Editing a minibinder against CueR

The starting design is a 78-residue minibinder that rests its third and fourth helices on a mostly helical patch of CueR, an HTH-type transcriptional regulator from Rhodobacterales.

Target sequence: MNIGEVSKKAALPAKTIRYYEDIGLITPLRDPNGYRCFRDADMHKLAFLGRARTLGFTIEDCRALLALWNDQSRASADVRSIAKEHLAQVEKKISDLQEIRDTLSHLVRECVGDERPDCPILKSLEEFPSREHA

Starting design: GKSPAQKLLDEAKAIAKKGDEKSIEKAAELMIEMAKKYPEDINDEALDLKKALLEKLFNSGDYDLFDEMMDAFEENNQ

Predicted starting complex, target first:
Amino acid sequence: MNIGEVSKKAALPAKTIRYYEDIGLITPLRDPNGYRCFRDADMHKLAFLGRARTLGFTIEDCRALLALWNDQSRASADVRSIAKEHLAQVEKKISDLQEIRDTLSHLVRECVGDERPDCPILKSLEEFPSREHA
Amino acid sequence: GKSPAQKLLDEAKAIAKKGDEKSIEKAAELMIEMAKKYPEDINDEALDLKKALLEKLFNSGDYDLFDEMMDAFEENNQ
Repeated sequence: MNIGEVSKKAALPAKTIRYYEDIGLITPLRDPNGYRCFRDADMHKLAFLGRARTLGFTIEDCRALLALWNDQSRASADVRSIAKEHLAQVEKKISDLQEIRDTLSHLVRECVGDERPDCPILKSLEEFPSREHA
Repeated sequence: GKSPAQKLLDEAKAIAKKGDEKSIEKAAELMIEMAKKYPEDINDEALDLKKALLEKLFNSGDYDLFDEMMDAFEENNQ
């Protein structure tokens, strides 16, 4: 399979597939003309990477997971550890987003939504710390 | 003195060290400019920073800048 066929089947942009080759996550063969030639094993790796990225795993996590997936002697404890650390990061993001939701909900409740010049939403944004210096 | 390409690279390196999303985006923009204006001056230091920035952009889902940097540094389109 060429890169165009693989891009369609794996539902991954061709640039993403080239990037995975550049960083060594996948190593397709090259035909006599120098074009990439993907085997079924390459397709399975790309599908694995696509699913891992959907769950939000970083490239470094993807590298570790792919290595463990290909190693028949792999320990489930190592895979679980990577996933547990990632879950903790996802839970932190959820907590941060919940704080943002709570702040906005409060501001929306306090704003009448008329043309008055003292909108609480704008006042609250004015009062938050700024990174304008540096 | 430093070449214009080296000045852009040094600035991008310094900004990238800050690590926050806005700084990574600015560093990527400087690297894209360098690659477009001075392609013959791309050295190993530039390629190392390119790789580091691409990983951060891809991990954060900034695919527009990721794509733009891939295009600017591409030696061929195959």

Binder residues Leu54, Phe58, Phe66 and Met70 gather around target Tyr19. To one side, binder Asn59 hydrogen-bonds to the backbone of target Ile59, and to the other, binder Asp71 forms a salt bridge with target Lys15. All structures and binding changes here are computed predictions, not observations. Each mutant edits the binder and is compared with the parent sequence, the best design so far.

1. This mutant combines p.Tyr63Phe and p.Ala72Ile in helix 4, where Tyr63 grazes target Arg53 and Ala72 has no steady contact. Does it weaken or strengthen the association? Result: It strengthens the predicted association, and both edits carry forward. Phe63 now rests against target Arg53, and binder Glu74 gains a salt bridge with target Arg18. Either contact may help, but neither edit is tested alone.

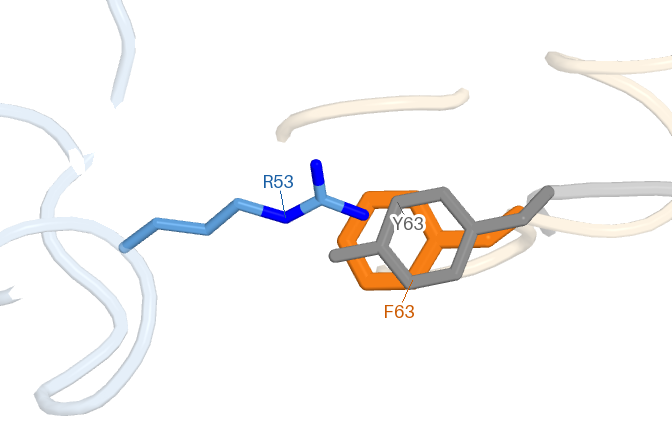
The p.Tyr63Phe edit beside target Arg53, with the old side chain gray, the new one orange and target residues blue. Only one of the repeated predictions is pictured each time, with dashes for its possible hydrogen bonds; the description keeps to bonds found in a majority of the models.

2. Lys51 in helix 3 has no steady contact, while Asp67 in helix 4 lies against target Lys15. Is it true that p.Lys51Met with p.Asp67Glu would impair recognition? Result: True, predicted recognition is impaired, and the parent sequence stays. Met51 only brushes target Tyr19 and Ile23, and Glu67 meets target Lys15 as before. The new side chains seem to add little, though the contacts do not explain the loss.

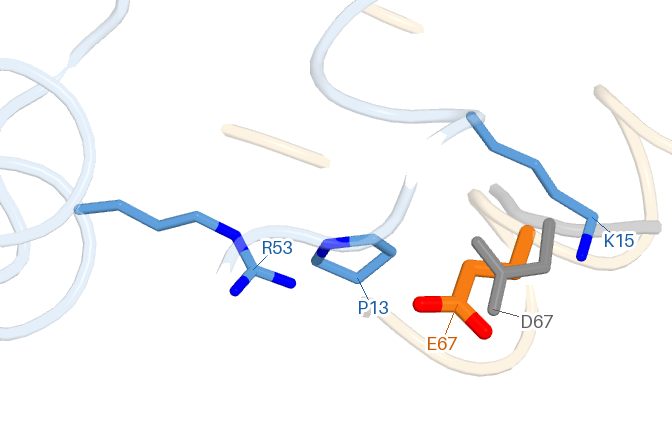
The p.Asp67Glu edit with target Pro13, Lys15 and Arg53.

3. In helix 3, Leu54 leans on target Tyr19, and Asn59 touches target Thr58 while bonding to the neighbouring backbone. In the model, do p.Leu54Gln and p.Asn59Phe tighten or loosen the complex? Result: They loosen the modelled complex greatly and are discarded. No reliable pose emerges. Glutamine makes a hydrophobic contact polar, and a phenylalanine side chain cannot supply the hydrogen bond, so either could be responsible.

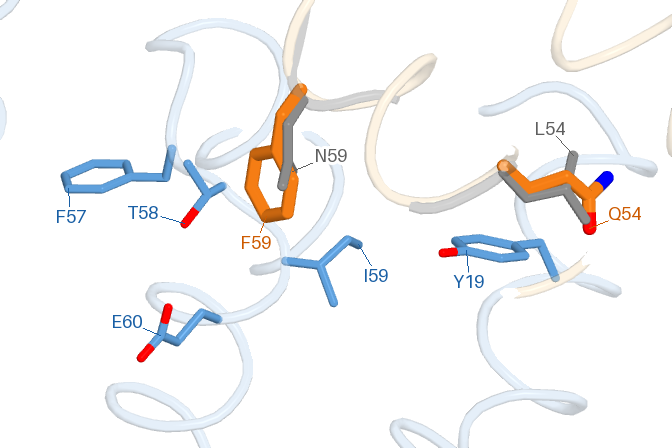
The p.Asn59Phe and p.Leu54Gln edits laid onto the parent's pose, near target Tyr19, Thr58 and Ile59.

4. Here p.Tyr38Ile changes a loop residue with no steady target contact, and p.Phe58Glu replaces a ring lying against target Tyr20, Arg53 and Ile59. Would you keep this mutant or drop it? Result: Drop it; predicted binding suffers badly. The binder cannot be placed with confidence. A charge in the largely hydrophobic site around position 58 is the likely cause, although the loop edit may contribute.

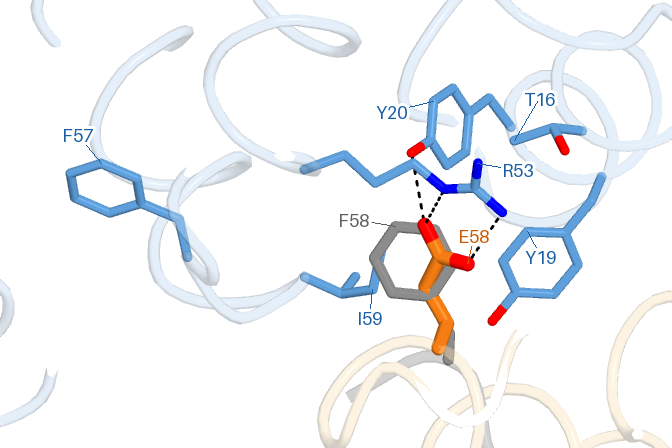
The p.Phe58Glu edit among target Tyr19, Tyr20, Arg53 and Ile59.

5. Asn59 bonds to the target backbone, Met70 touches target Lys15 and Tyr19, and Asp71 pairs with that lysine. Do p.Asn59Tyr, p.Met70Asp and p.Asp71Glu weaken or strengthen the association? Result: They sharply weaken the predicted association and are not kept. With no trustworthy pose, the cause is uncertain. Bulk at position 59 or an acid in place of hydrophobic Met70 could each disturb the fit.

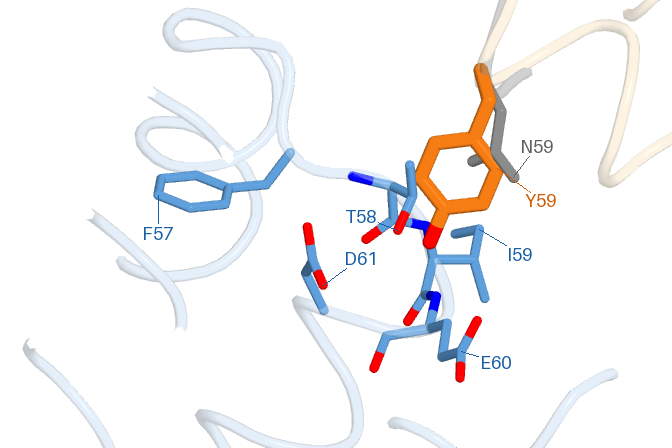
The p.Asn59Tyr edit laid onto the parent's pose, near target Thr58, Ile59 and Glu60.

6. Phe58 sits against target Tyr20, Arg53 and Ile59, and Glu74 in helix 4 pairs with target Arg18. Is it true that p.Phe58Ile with p.Glu74Asp would impair recognition? Result: True, computed recognition is severely impaired, and the parent sequence stands. Asp74 retains the salt bridge, while Ile58 touches target Tyr19 and Ile59 but misses Tyr20 and Arg53. This suggests that a short, branched side chain fills the site poorly, though the shorter acid may also matter.

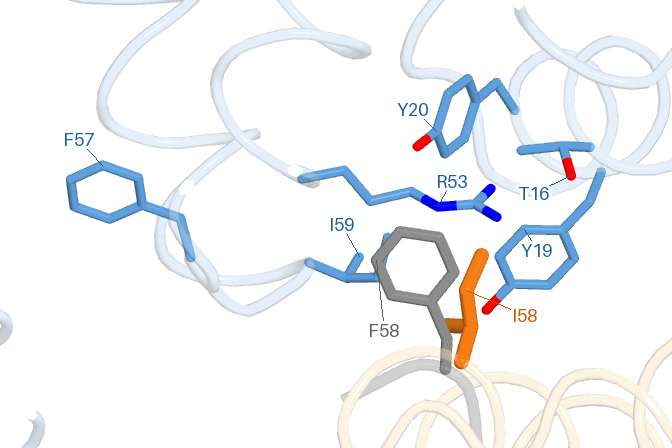
The p.Phe58Ile edit among target Tyr19, Tyr20, Arg53 and Ile59.

7. Glu55 in helix 3 touches target Ile59 and bonds through its backbone to target Tyr19, while Phe58 meets target Tyr20, Arg53 and Ile59. Do p.Glu55Gly and p.Phe58Met tighten or loosen the complex? Result: They tighten the modelled complex, and both enter the parent sequence. Gly55 keeps the backbone bond. Met58 nestles among target Thr16, Tyr19, Tyr20 and Ile59, and its backbone hydrogen-bonds to target Arg53. Binder Lys51 gains contacts with target Tyr19 and Ile23, and binder Phe66 with target Lys15. Binder Phe63 leaves target Arg53, and Asp71 retains only its salt bridge. Flexible methionine may fit the site better, and glycine removes an acid that starts out near target Glu60, but their effects cannot be separated.

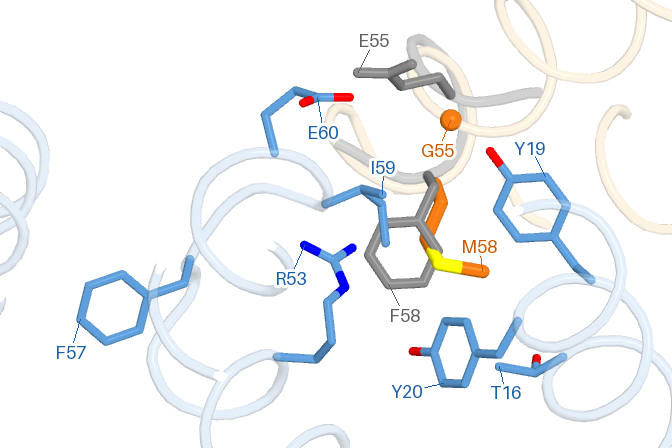
The p.Phe58Met and p.Glu55Gly edits with target Thr16, Tyr19, Tyr20, Arg53, Ile59 and Glu60.

8. Met58 now occupies the site beside target Tyr19 and Tyr20, while Asp67 and Asp71 both meet target Lys15. Would you keep or drop a mutant with p.Met58Lys, p.Asp67Phe and p.Asp71Ala? Result: Drop it; expected binding falls steeply. The model finds no dependable pose. Plausibly, lysine brings a charge into a hydrophobic site near target Arg53, just as target Lys15 loses its acidic partners.

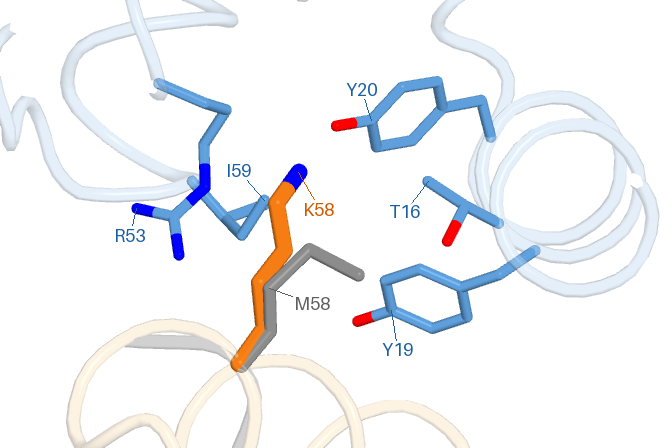
The p.Met58Lys edit laid onto the parent's pose, among target Tyr19, Tyr20, Arg53 and Ile59.

9. Leu54 contacts target Tyr19, and Glu74 lies along target Arg18 in a salt bridge. Do p.Leu54Gln and p.Glu74Ala weaken or strengthen the association? Result: They greatly weaken the predicted association and are set aside. Gln54 still touches target Tyr19, but Ala74 hardly reaches target Arg18. The lost charge pair is a likely cost, and polar glutamine may suit the aromatic ring less well than leucine.

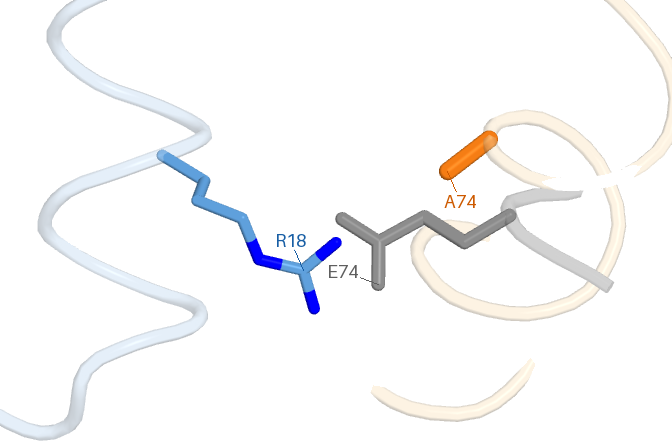
The p.Glu74Ala edit beside target Arg18.

10. Asn59 touches target Thr58 and bonds to the backbone of target Ile59, Phe63 has no steady contact, and Asp67 rests on target Lys15. Is it true that p.Asn59Asp, p.Phe63Tyr and p.Asp67Ser would impair recognition? Result: Not true; predicted recognition improves, and all three carry forward. Asp59 keeps the old contacts and adds a salt bridge with target Arg53, which the restored Tyr63 only skims. Ser67 hydrogen-bonds to target Lys15, and binder Phe66 takes over from Met58 against target Thr16. The new polar interactions probably explain the gain, though no edit is isolated.

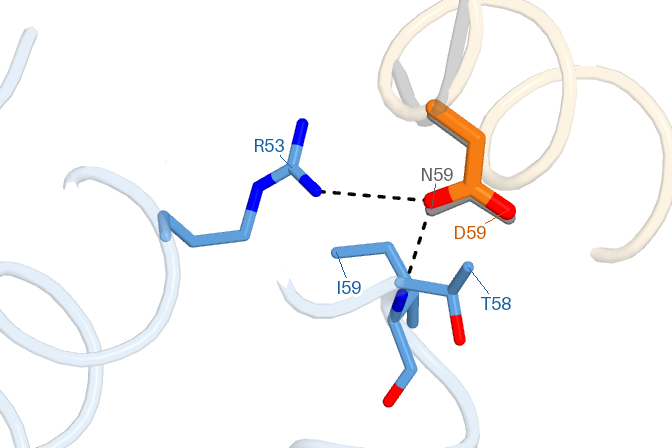
The p.Asn59Asp edit with target Arg53, Thr58 and Ile59.

11. Asp59 engages target Arg53, Thr58 and Ile59. In helix 4, Phe66 covers target Lys15, Thr16 and Tyr19, and Asp71 pairs with that lysine. Do p.Asp59Glu, p.Phe66Val and p.Asp71Met tighten or loosen the complex? Result: They loosen the modelled complex drastically and are rejected. No convincing pose remains. Valine probably cannot cover the ring's surface, methionine cannot form a salt bridge, and the longer acid may fit less well.

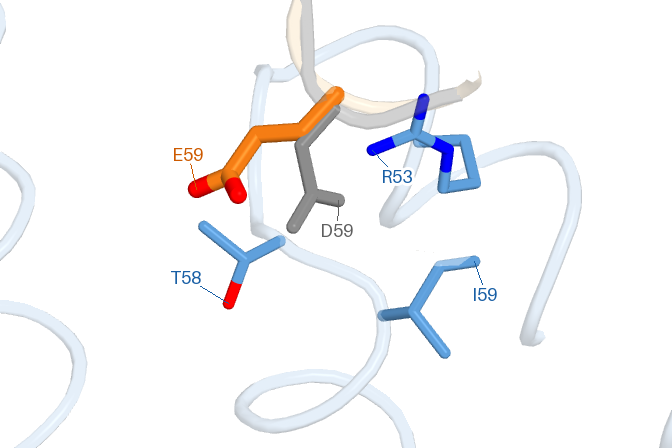
The p.Asp59Glu edit laid onto the parent's pose, with target Arg53, Thr58 and Ile59.

12. Leu54 rests on target Tyr19, and Asp59 links target Arg53 with the backbone of target Ile59. Would you keep or drop p.Leu54Phe with p.Asp59Glu? Result: Drop it; predicted binding suffers heavily. The binder's placement becomes uncertain. Both edits preserve the general chemistry while adding size, which suggests limited room at one or both positions.

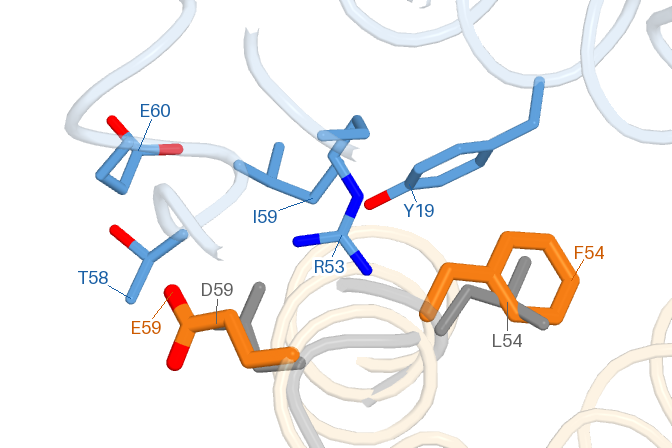
The p.Asp59Glu and p.Leu54Phe edits laid onto the parent's pose, near target Tyr19, Arg53, Thr58 and Ile59.

13. Leu54 and Met58 share target Tyr19, and Met58 also reaches target Tyr20 and Ile59. Do p.Leu54Met and p.Met58Ala weaken or strengthen the association? Result: They weaken the computed association by a wide margin, and neither is kept. Met54 still meets target Tyr19, but Ala58 retains only its backbone bond to target Arg53. Emptying the hydrophobic site is the likeliest explanation.

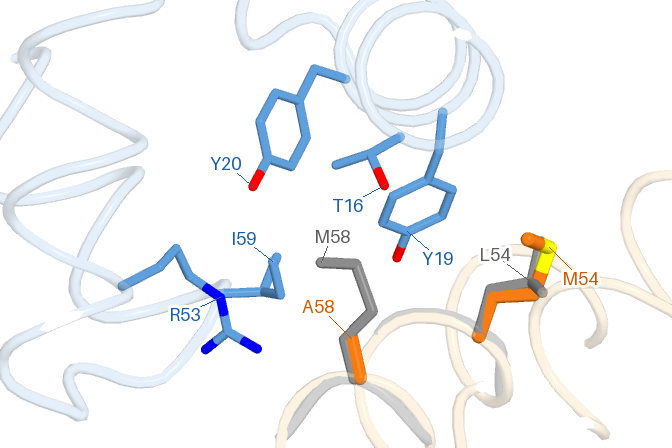
The p.Met58Ala and p.Leu54Met edits among target Tyr19, Tyr20, Arg53 and Ile59.

14. Asp59 forms a salt bridge with target Arg53, and Ser67 hydrogen-bonds to target Lys15. Is it true that p.Asp59Glu with p.Ser67Asp would impair recognition? Result: True, predicted recognition is impaired, so the parent sequence stays. Glu59 touches target Thr58 and Ile59 and keeps the backbone bond, but loses the salt bridge. Asp67 meets target Lys15 without the hydrogen bond, and binder Met58 slips off target Ile59. Geometry seems to matter more here than simply offering an opposite charge.

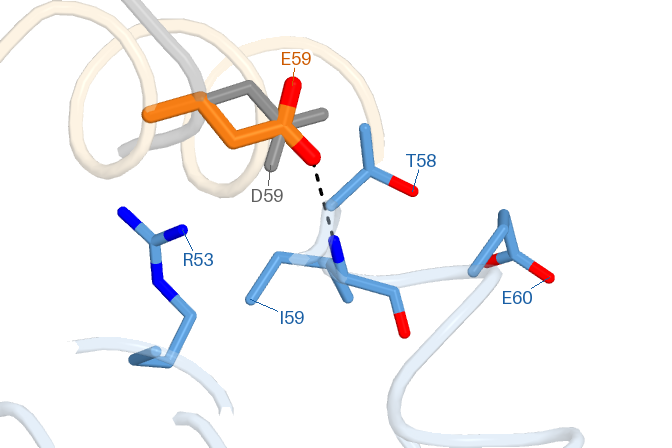
The p.Asp59Glu edit with target Arg53, Thr58, Ile59 and Glu60.

15. Asp59 holds target Arg53 and the backbone of target Ile59, while Phe66 lies across target Lys15, Thr16 and Tyr19. Do p.Asp59Ile and p.Phe66Arg tighten or loosen the complex? Result: They loosen the modelled complex severely and are discarded. No pose is reliable. Isoleucine cannot make aspartate's polar bonds, and arginine would put a positive charge near target Lys15, so both may hurt.

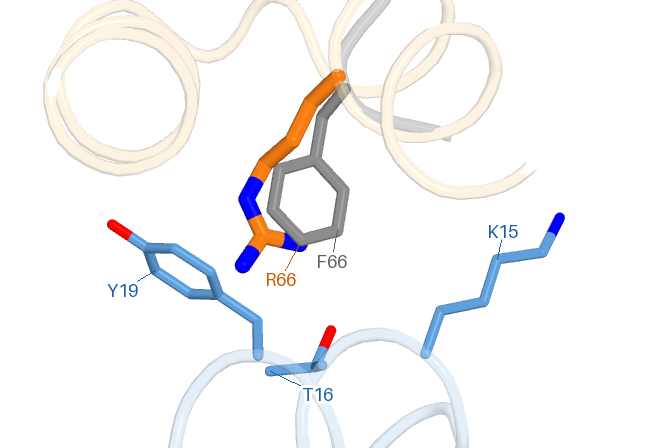
The p.Phe66Arg edit laid onto the parent's pose, with target Lys15, Thr16 and Tyr19.

16. Lys51 touches target Asp22 and Ile23 and hydrogen-bonds with target Tyr19 and the Asp22 backbone. Phe66 spans target Lys15, Thr16 and Tyr19, and Ser67 bonds to that lysine. Would you keep or drop p.Lys51Ile, p.Phe66Ile and p.Ser67Trp? Result: Drop them; expected binding is far poorer. The model cannot settle on a pose. Lost hydrogen bonds, reduced aromatic contact and crowding by tryptophan are all possible causes.

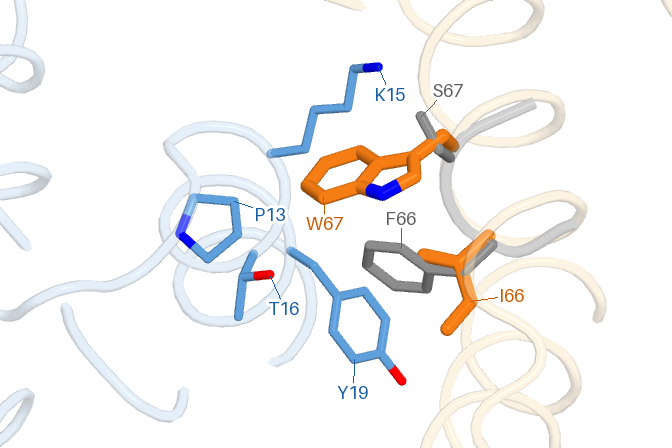
The p.Ser67Trp and p.Phe66Ile edits laid onto the parent's pose, with target Pro13, Lys15, Thr16 and Tyr19.

The best design overall is mutant 10, which has a confidently modelled interface and is predicted to bind far better than the start. It carries p.Glu55Gly, p.Phe58Met, p.Asn59Asp, p.Asp67Ser and p.Ala72Ile, with position 63 back at tyrosine.

Final design: GKSPAQKLLDEAKAIAKKGDEKSIEKAAELMIEMAKKYPEDINDEALDLKKALLGKLMDSGDYDLFSEMMDIFEENNQ

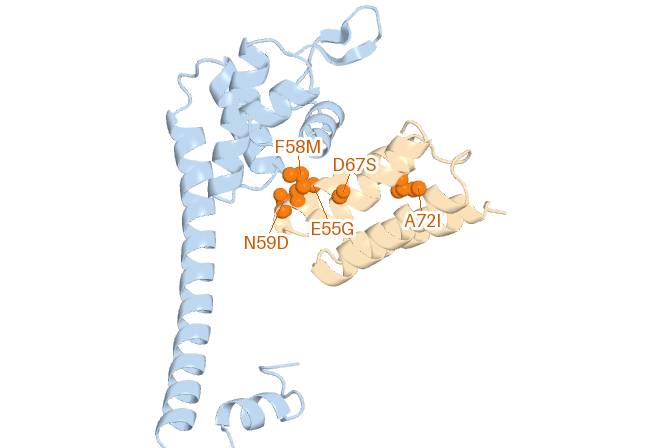
The whole final complex, with the target pale blue, the binder pale orange and side chains that differ from the start as orange spheres.

What does this target want from a binder? The predictions favor a hydrophobic cluster around target Tyr19, formed by binder Leu54, Met58, Phe66 and Met70, with Gly55 bonding through its backbone. Position 58 appears to suit a long, flexible, uncharged side chain that also reaches target Tyr20 and Ile59.

Around that cluster, they favor polar partners of suitable length: binder Asp59 for target Arg53 and the Ile59 backbone, binder Ser67 and Asp71 for target Lys15, binder Glu74 for target Arg18, and binder Lys50 and Lys51 for target Asp22. Because the edits come in groups, these preferences are inferences. The predictions argue against charges in the cluster, shorter side chains at 58 or 66, replacing Leu54, larger residues at 59 or 67, and removing the acids at 71 and 74.